# Substitutions in a nanobody against acyl-CoA-binding protein homolog 3

The target is acyl-CoA-binding protein homolog 3 from *Caenorhabditis elegans*.

Target sequence: MSLQEKFDAAVEIIQKLPKTGPVATSNDQKLTFYSLFKQASIGDVNTDRPGIFSIIERKKWDSWKELEGVSQDEAKERYIKALNDMFDKIAEELDVAAWLEQIDPVIKTNLALIGK

Starting nanobody, numbered sequentially along the chain: QVQLVETGGGLVQPGGSLRLSCTASGFTFYYHATRWVRQAPGKGLEWLSGISPFEGTTTYADSVKGRFTISRDNAKNTLYLQMNSLQPDDTAVYFCAADQNFWYYSLSDDDENDYWGQGTQVTVSS

The two are predicted to dock like this:
Amino acid sequence: MSLQEKFDAAVEIIQKLPKTGPVATSNDQKLTFYSLFKQASIGDVNTDRPGIFSIIERKKWDSWKELEGVSQDEAKERYIKALNDMFDKIAEELDVAAWLEQIDPVIKTNLALIGK
Amino acid sequence: QVQLVETGGGLVQPGGSLRLSCTASGFTFYYHATRWVRQAPGKGLEWLSGISPFEGTTTYADSVKGRFTISRDNAKNTLYLQMNSLQPDDTAVYFCAADQNFWYYSLSDDDENDYWGQGTQVTVSS
């Protein structure tokens, strides 16, 4: 599988994760995946920093700006690694196979595609 | 900058066909739910058709089902609307749009707006 295909599979996993369950939902983790997604799919920031009253959008923009100069391919690799690390942590706490049977089957399929 | 640019509108006679294109820059259609919407003179926005992210499942409004076909070319980052059997009441400005956000990237009550093009005019008349 190409890096692009693995990245696409990883993005779909993130989009289809259930809101409840073993997946952490901290803002830091969300910003990590958001910024890597933007750097991987677009490249360096190409918009102005949001205005002072747009607190959430500034945080998202700032996290993306921090990746300036990281290539799109490197950002794809980091996104996939971050996803794999997240699932490794989940596997330490529960039976991942049993959990995967309870959620969107595309997640199990895509984990196999990225070698998880 | 994020941009959606519609092309392919114009004047066509009743019964004719047009193919609209919408090219995205600054984001990639593949990861987003995308759609075509139109606004006829003096009327509100009417949703016509959509494509889901990734797998690309298509849906249609009853008013255009069988006449219009939505498609997406991921290599060209372009959304299409093939419009057949056009009638005068299809006269409108046609917009493409894309949903921007996923729940996992939302930090709070995220209200980030969807992406919209500026629209392309389609006029169906003799």
């Amino acid at each position: 599988m190409s890096l692009q295909e693995k990245f696409d599979a990883a993005v779909e996993i993130i989009q289809k994760l259930p809101k409840t369950g073993p997946v952490a939902t901290s803002n830091d983790q969300k910003l990590t995946f958001y910024s890597l997604f933007k750097q991987a799919s677009i490249g360096d920031v190409n918009t102005d920093r949001p205005g002072i009253f747009s607190i959430i959008e500034r945080k998202k923009w700032d996290s993306w700006k921090e990746l300036e100069g990281v290539s799109q391919d490197e950002a794809k690799e980091r996104y996939i690694k971050a996803l794999n690390d997240m699932f490794d942590k989940i596997a330490e706490e529960l039976d991942v196979a049993a959990w995967l049977e309870q959620i969107d089957p595309v997640i199990k399929t895509n984990l196999a595609l990225i070698g998880k | 900058q994020v941009q959606l640019v519609e092309t392919g509108g114009g004047l066509v006679q009743p019964g004719g066909s047009l193919r609209l294109s919408c090219t995205a820059s600054g984001f990639t259609f593949y990861y987003h739910a995308t759609r075509w919407v139109r606004q006829a003179p003096g009327k509100g926005l009417e949703w016509l058709s959509g494509i889901s992210p990734f797998e690309g499942t298509t849906t249609y409004a009853d008013s255009v089902k069988g006449r219009f076909t939505i498609s997406r070319d991921n290599a060209k980052n372009t959304l299409y609307l093939q419009m057949n059997s056009l009638q005068p009441d299809d006269t409108a400005v046609y917009f493409c749009a894309a949903d921007q956000n996923f729940w996992y990237y939302s930090l709070s009550d995220d209200d980030e707006n969807d992406y919209w093009g500026q629209g392309t005019q389609v006029t169906v008349s003799s």

All structures and effects on binding described here are computed predictions, and none has been measured in an experiment.

## The aromatic residues of the binding loops

The first design makes the substitution F54L in CDR2, where the binder's Phe54 lies against Val11, Glu12 and Gln15 on a target helix. Its rank is about the same, so the starting sequence remains the best design so far. Leu54 rests on target Asp8 and Glu12, and the neighboring Glu55 loses both a salt bridge to target Lys16 and an unfavorable approach to Glu12. An aromatic ring appears dispensable here.

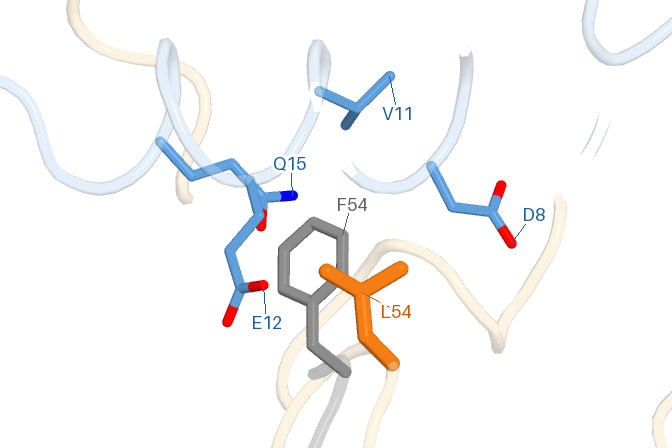
F54L is shown with the old side chain in gray, the new one in orange, and target Asp8, Val11, Glu12 and Gln15 in blue. Throughout, dashed lines are the polar contacts of just the one model drawn; only those that persist from model to model count as bonds in the text.

Y30N+Y105W changes two binder tyrosines. Tyr30 in CDR1 leans on target Asp8, while Tyr105 in CDR3 sits among target Ile14, Phe33, Tyr34 and Phe37 and hydrogen-bonds to Tyr79. The design ranks worse. The binder shifts, Asn30 only grazes Asp8, and Trp105 meets target Ile14, Lys30 and Phe33 without the bond to Tyr79. The larger ring may fit this aromatic cluster poorly, although either substitution could be responsible.

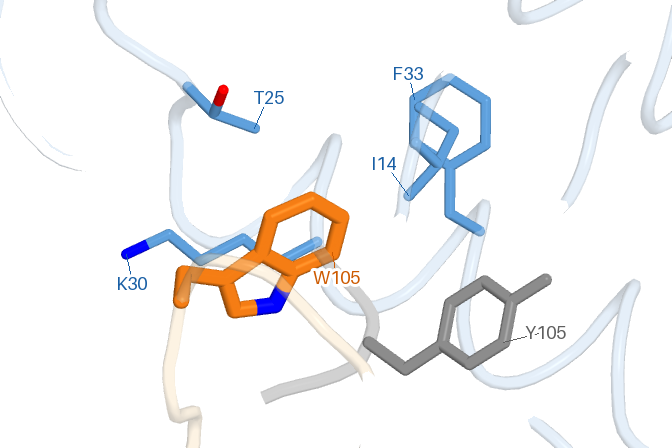
Y105W appears beside target Ile14, Thr25, Lys30 and Phe33, with the old binder superimposed on the new pose.

Next comes Y31V+E112F. The binder's Tyr31 covers target Phe7, Asp8, Val11 and Phe37, hydrogen-bonds to Gln4 and Asp8, and reaches Gln15 through its backbone. Glu112 in CDR3 forms a salt bridge with target Lys60. By the model, this design is far less likely to bind. It cannot be placed reliably on the target, so its contacts are unknown. Losing a well-connected ring and a charge pair together is a plausible cause.

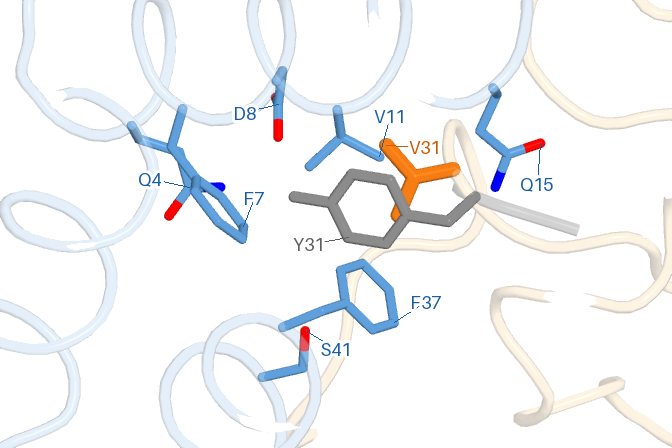
Y31V is drawn with target residues including Gln4, Phe7, Asp8, Val11 and Phe37.

Y104I alters a CDR3 tyrosine that touches target Ile14, Leu17, Val23, Lys30 and Phe33 and hydrogen-bonds to Gln29. The design ranks higher and becomes the best so far, carrying Ile104 forward. The isoleucine contacts only target Ile14 and Thr25, while binder Gly26 and Tyr30 gain hydrogen bonds to target Lys38 and Asp8, respectively. A compact hydrophobic side chain may let the binder settle more comfortably, even though it touches less of the target.

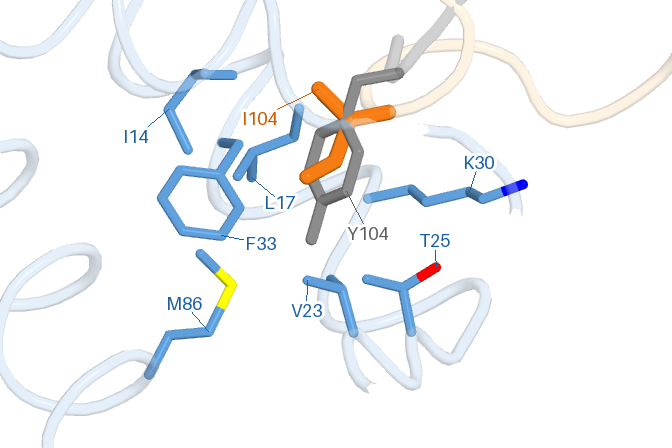
Y104I is shown among target Ile14, Leu17, Val23, Thr25, Lys30 and Phe33.

On this background, F54K+Y105I replaces the binder's Phe54, now against target Asp8, Val11 and Glu12, and its Tyr105, still in the aromatic cluster and bonded to target Tyr79. The result ranks far lower, and the model finds no dependable bound arrangement. Lysine might seem suited to the acidic residues nearby, but it offers less hydrophobic surface, and isoleucine cannot supply the tyrosine's ring or hydroxyl. The two effects cannot be separated.

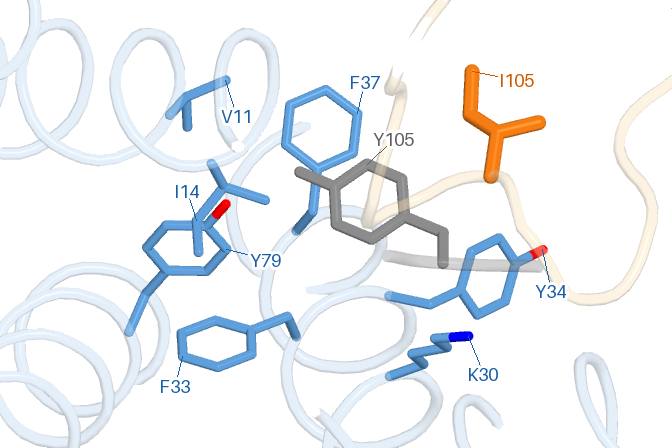
Y105I is drawn with target residues including Ile14, Phe33, Tyr34, Phe37 and Tyr79.

## Around target Gln15, Lys19 and Lys60

F102Y adds a hydroxyl to a CDR3 ring that lies against target Gln15. The ranking hardly moves, and the substitution is not kept. Tyr102 holds the same contact. Elsewhere, binder Asp109 gains a salt bridge to target Lys19, while binder Tyr30 and Tyr31 each lose a hydrogen bond, so gains and losses may roughly cancel.

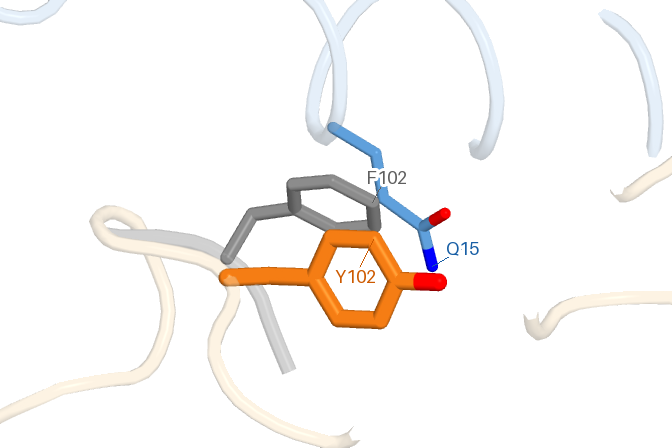
F102Y is shown next to target Gln15.

P53A+F102Y combines that change beside Gln15 with one at Pro53, a CDR2 residue with no persistent target contact. This design probably ranks worse than the best so far. Ala53 brushes target Gln15 and Tyr102 touches Gln15 and Phe37, while the hydrogen bonds from binder Gly26 and Tyr30 disappear. Replacing a proline can change a loop's shape, but the contacts offer no clear explanation.

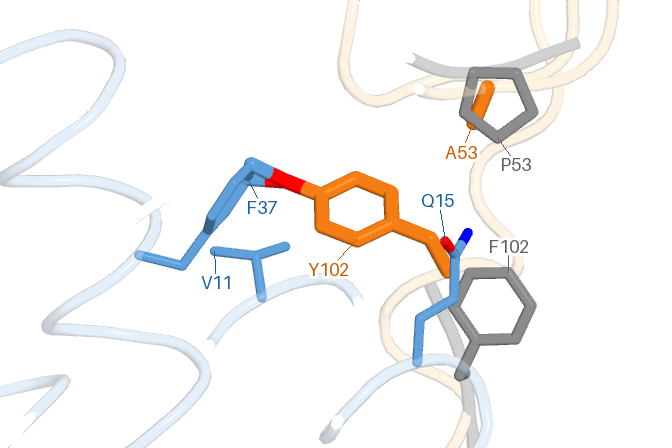
P53A+F102Y is shown with target Val11, Gln15 and Phe37.

D111E lengthens an acidic CDR3 side chain that touches target Ile56 and forms a salt bridge with Lys60. By the model, the design is about as likely to bind, and the best so far stands. Glu111 keeps both the Ile56 contact and the salt bridge, which suggests that this charge pair tolerates an extra methylene group.

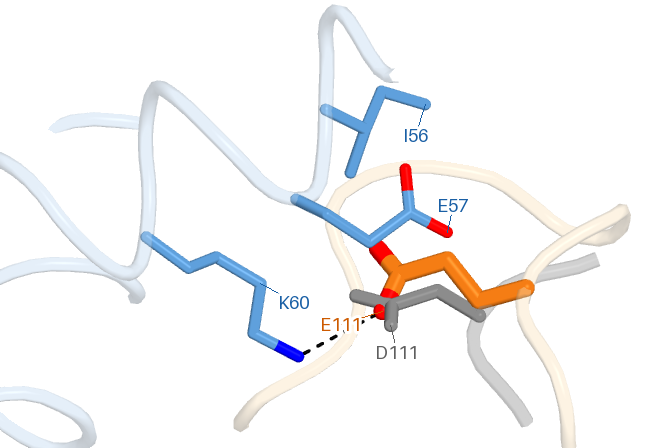
D111E appears beside target Ile56, Glu57 and Lys60.

W103K+D111E repeats that substitution near Lys60 and also replaces the binder's Trp103, which lies along the target loop of Leu17, Pro18, Lys19 and Val23 and hydrogen-bonds to the Leu17 backbone. The pair ranks lower. Lys103 makes only glancing contact with target Lys19, and Glu111 keeps its salt bridge but approaches the like-charged target Glu57. Binder Tyr105 also loses its bond to target Tyr79. Since D111E alone is neutral, the likelier cause is the loss of the broad indole ring against the loop.

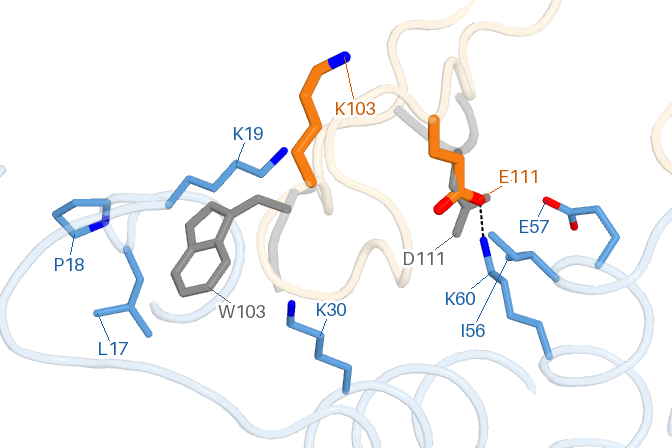
W103K+D111E is drawn with target Leu17, Pro18, Lys19, Ile56, Glu57 and Lys60.

## The CDR1 edge and the CDR3 core

In T28V+F102Y, the binder residues replaced are Thr28 in CDR1, which skims target Ser41 and Ile42, and Phe102, which rests on target Gln15. This design ranks better, and both substitutions join Y104I in the best design so far. Val28 sits against Ser41, Tyr102 stays on Gln15, and binder Tyr105 gains hydrogen bonds to target Gln15 and, through its backbone, Lys60. Because F102Y alone makes little difference, the gain seems to need Val28, perhaps in cooperation with Tyr102. Valine keeps threonine's branched shape but trades its hydroxyl for a methyl, which may pack better here.

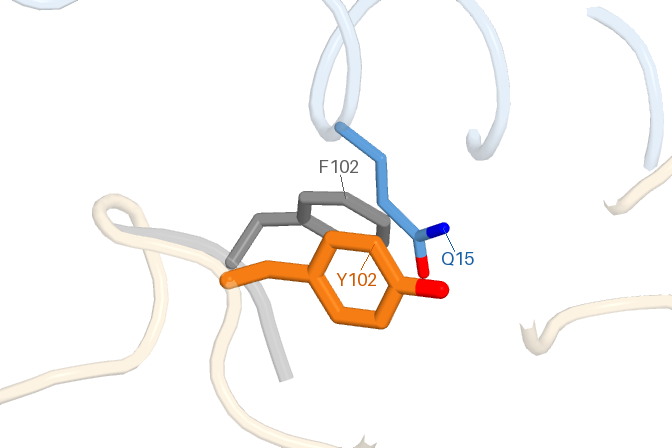
The F102Y substitution of this pair is shown beside target Gln15.

V28H+S106A changes that valine on target Ser41 together with the binder's Ser106, whose backbone hydrogen-bonds to target Lys30. The design ranks far worse. His28 touches Ser41 and bonds to its backbone, and Ala106 preserves the bond to Lys30. However, the binder shifts, separating its Tyr31 from target Val11 and Ser41 and its Tyr102 from target Gln15. These losses may outweigh the new bond, though neither substitution can be singled out.

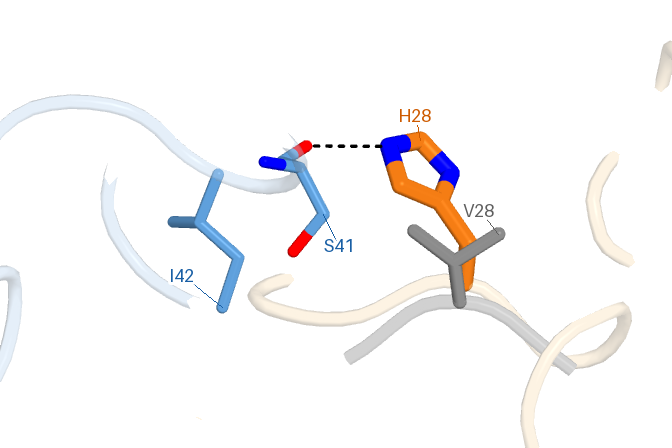
V28H is shown with target Ser41 and Ile42.

Y105F+S106P alters adjacent CDR3 residues. Tyr105 occupies the aromatic cluster and bonds to target Gln15, Tyr79 and Lys60, while Ser106 makes the backbone bond to target Lys30. The model finds this design much less likely to bind. Phe105 leaves the cluster and only grazes target Lys19, Lys30 and Lys60, and Pro106 lies against target Leu31, Ile56 and Lys60. Phenylalanine lacks the hydroxyl and proline restricts the backbone, so either or both could rearrange the loop.

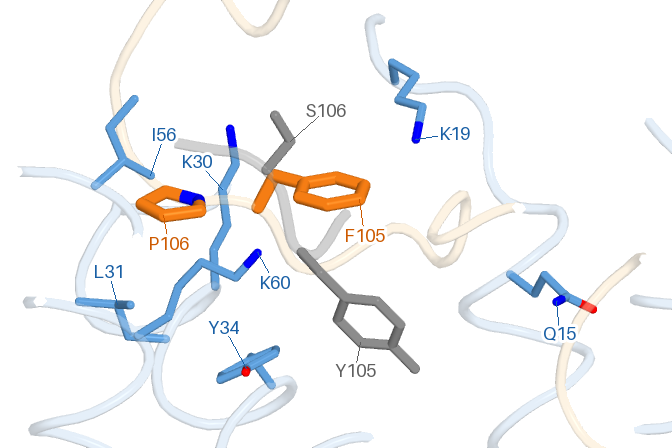
Y105F+S106P is drawn with target residues including Lys19, Lys30, Leu31, Tyr34, Ile56 and Lys60.

Q100N shortens a CDR3 side chain that has no lasting contact with the target. It ranks lower. Asn100 has no lasting contact either, but binder Tyr102 leaves target Gln15 and binder Trp103 loses its bond to target Leu17. The effect is presumably indirect, with Gln100 helping to position the residues that follow it.

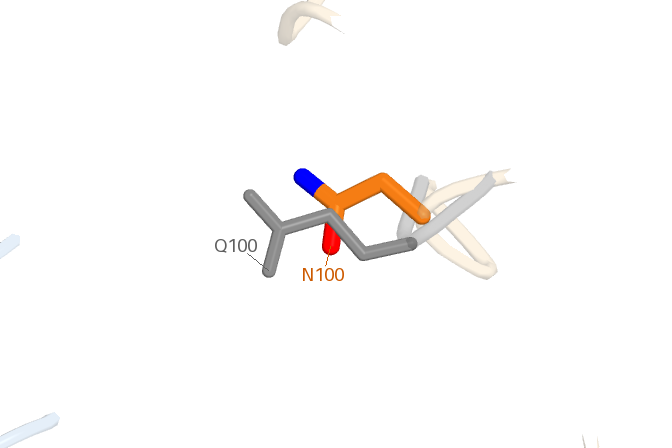
Q100N is shown with no target residue near enough to draw.

W103L puts leucine in place of the binder tryptophan that bonds to target Leu17 and now covers Leu17, Pro18, Lys19 and Lys30. This single substitution ranks far lower. The binder moves, and Leu103 ends up on target Val11, Gln15 and Phe37, with a bond between its backbone and that of Gln15. Together with the lysine variant, this suggests that holding the target loop takes the indole's flat surface and hydrogen-bond donor, beyond simple hydrophobicity.

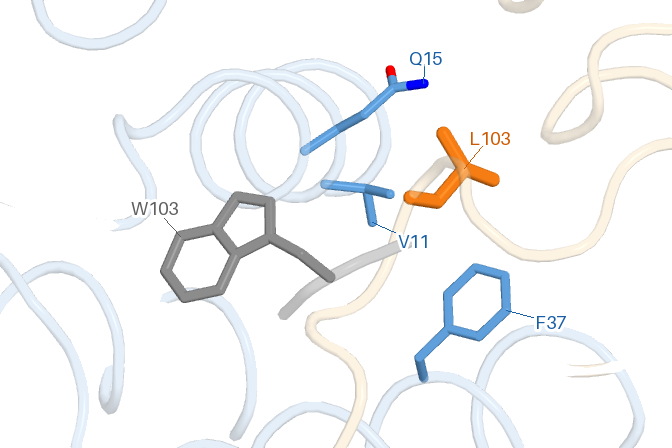
W103L appears with target Val11, Gln15 and Phe37, with the old binder superimposed on the new pose.

## The CDR2 edge

F54Y adds a hydroxyl to the binder ring that rests on target Val11 and Glu12. The design ranks much worse. Tyr54 hydrogen-bonds to target Gln15 and the Glu12 backbone, but binder Tyr30 and Tyr31 no longer pack against target Asp8, and Tyr31 loses its own bond to Gln15. Since leucine is tolerated at position 54 in the starting design, the trouble may be a polar group that finds partners at the expense of CDR1.

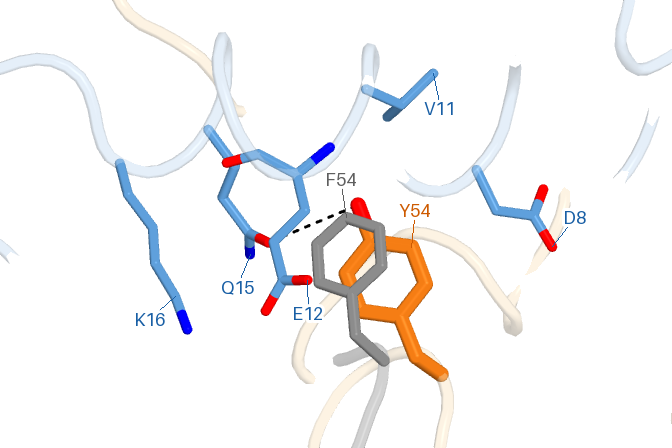
F54Y is shown beside target Asp8, Val11, Glu12, Gln15 and Lys16.

P53A, now made alone, replaces the CDR2 proline that has no regular contact with the target. By the model, the design is more likely to bind, and it becomes the best so far. Ala53 makes no regular contact either, so the contacts do not explain the gain. Any effect on loop shape seems to depend on the background, given that P53A+F102Y probably ranks worse while position 28 is still threonine.

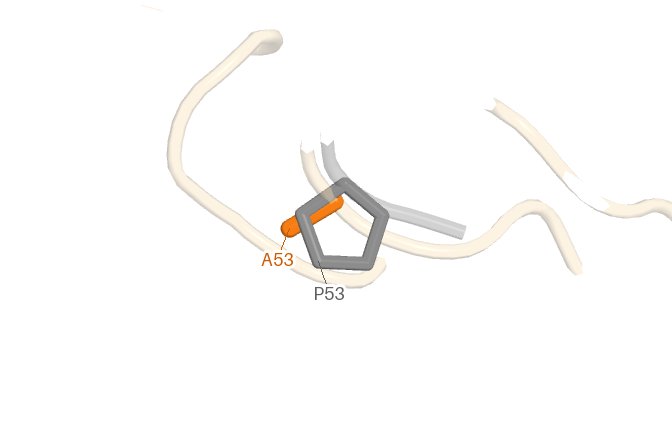
P53A is shown with no target residue within drawing range.

## The interface as a whole

The best design overall carries T28V+P53A+F102Y+Y104I. It ranks far higher than the start, and its interface is predicted with confidence.

Its sequence is: QVQLVETGGGLVQPGGSLRLSCTASGFVFYYHATRWVRQAPGKGLEWLSGISAFEGTTTYADSVKGRFTISRDNAKNTLYLQMNSLQPDDTAVYFCAADQNYWIYSLSDDDENDYWGQGTQVTVSS

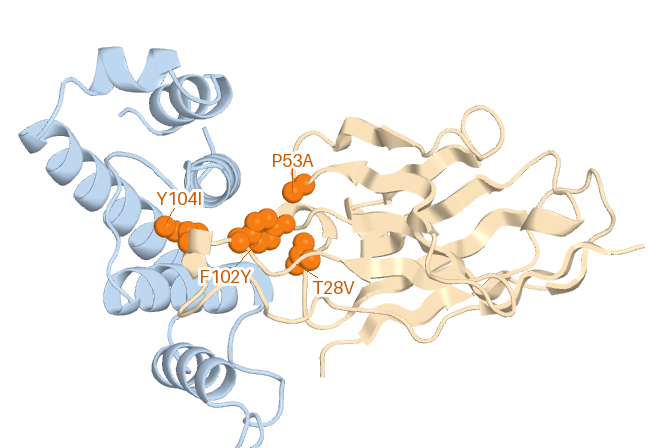
The whole complex is shown with the target in pale blue, the binder in pale orange, and the side chains that differ from the start as orange spheres.

The predictions favor a binder built around three aromatic residues. Tyr31 lies on the target helix bearing Gln4, Asp8 and Val11, Trp103 covers the target loop from Leu17 to Lys19, and Tyr105 sits among target Phe33, Tyr34 and Phe37 while bonding to Tyr79. Every design that replaces one of them ranks lower, although only Trp103 is changed alone. In support, binder Ser106 bonds to target Lys30, binder Leu107 packs around target Leu31 and Ile56, and binder Glu112 pairs with target Lys60.

Around this core, the model prefers a binder with compact, hydrophobic isoleucine at 104, valine at 28 alongside tyrosine at 102, and, in that setting, alanine at 53. It also favors keeping glutamine at 100 and a nonpolar side chain at 54, and it accepts either acid at 111. The predictions argue against tyrosine at 54, leucine or lysine at 103, and the pairs V28H+S106A and Y105F+S106P. They also caution against adding a hydrogen bond at the edge when it pulls the aromatic residues away from their partners.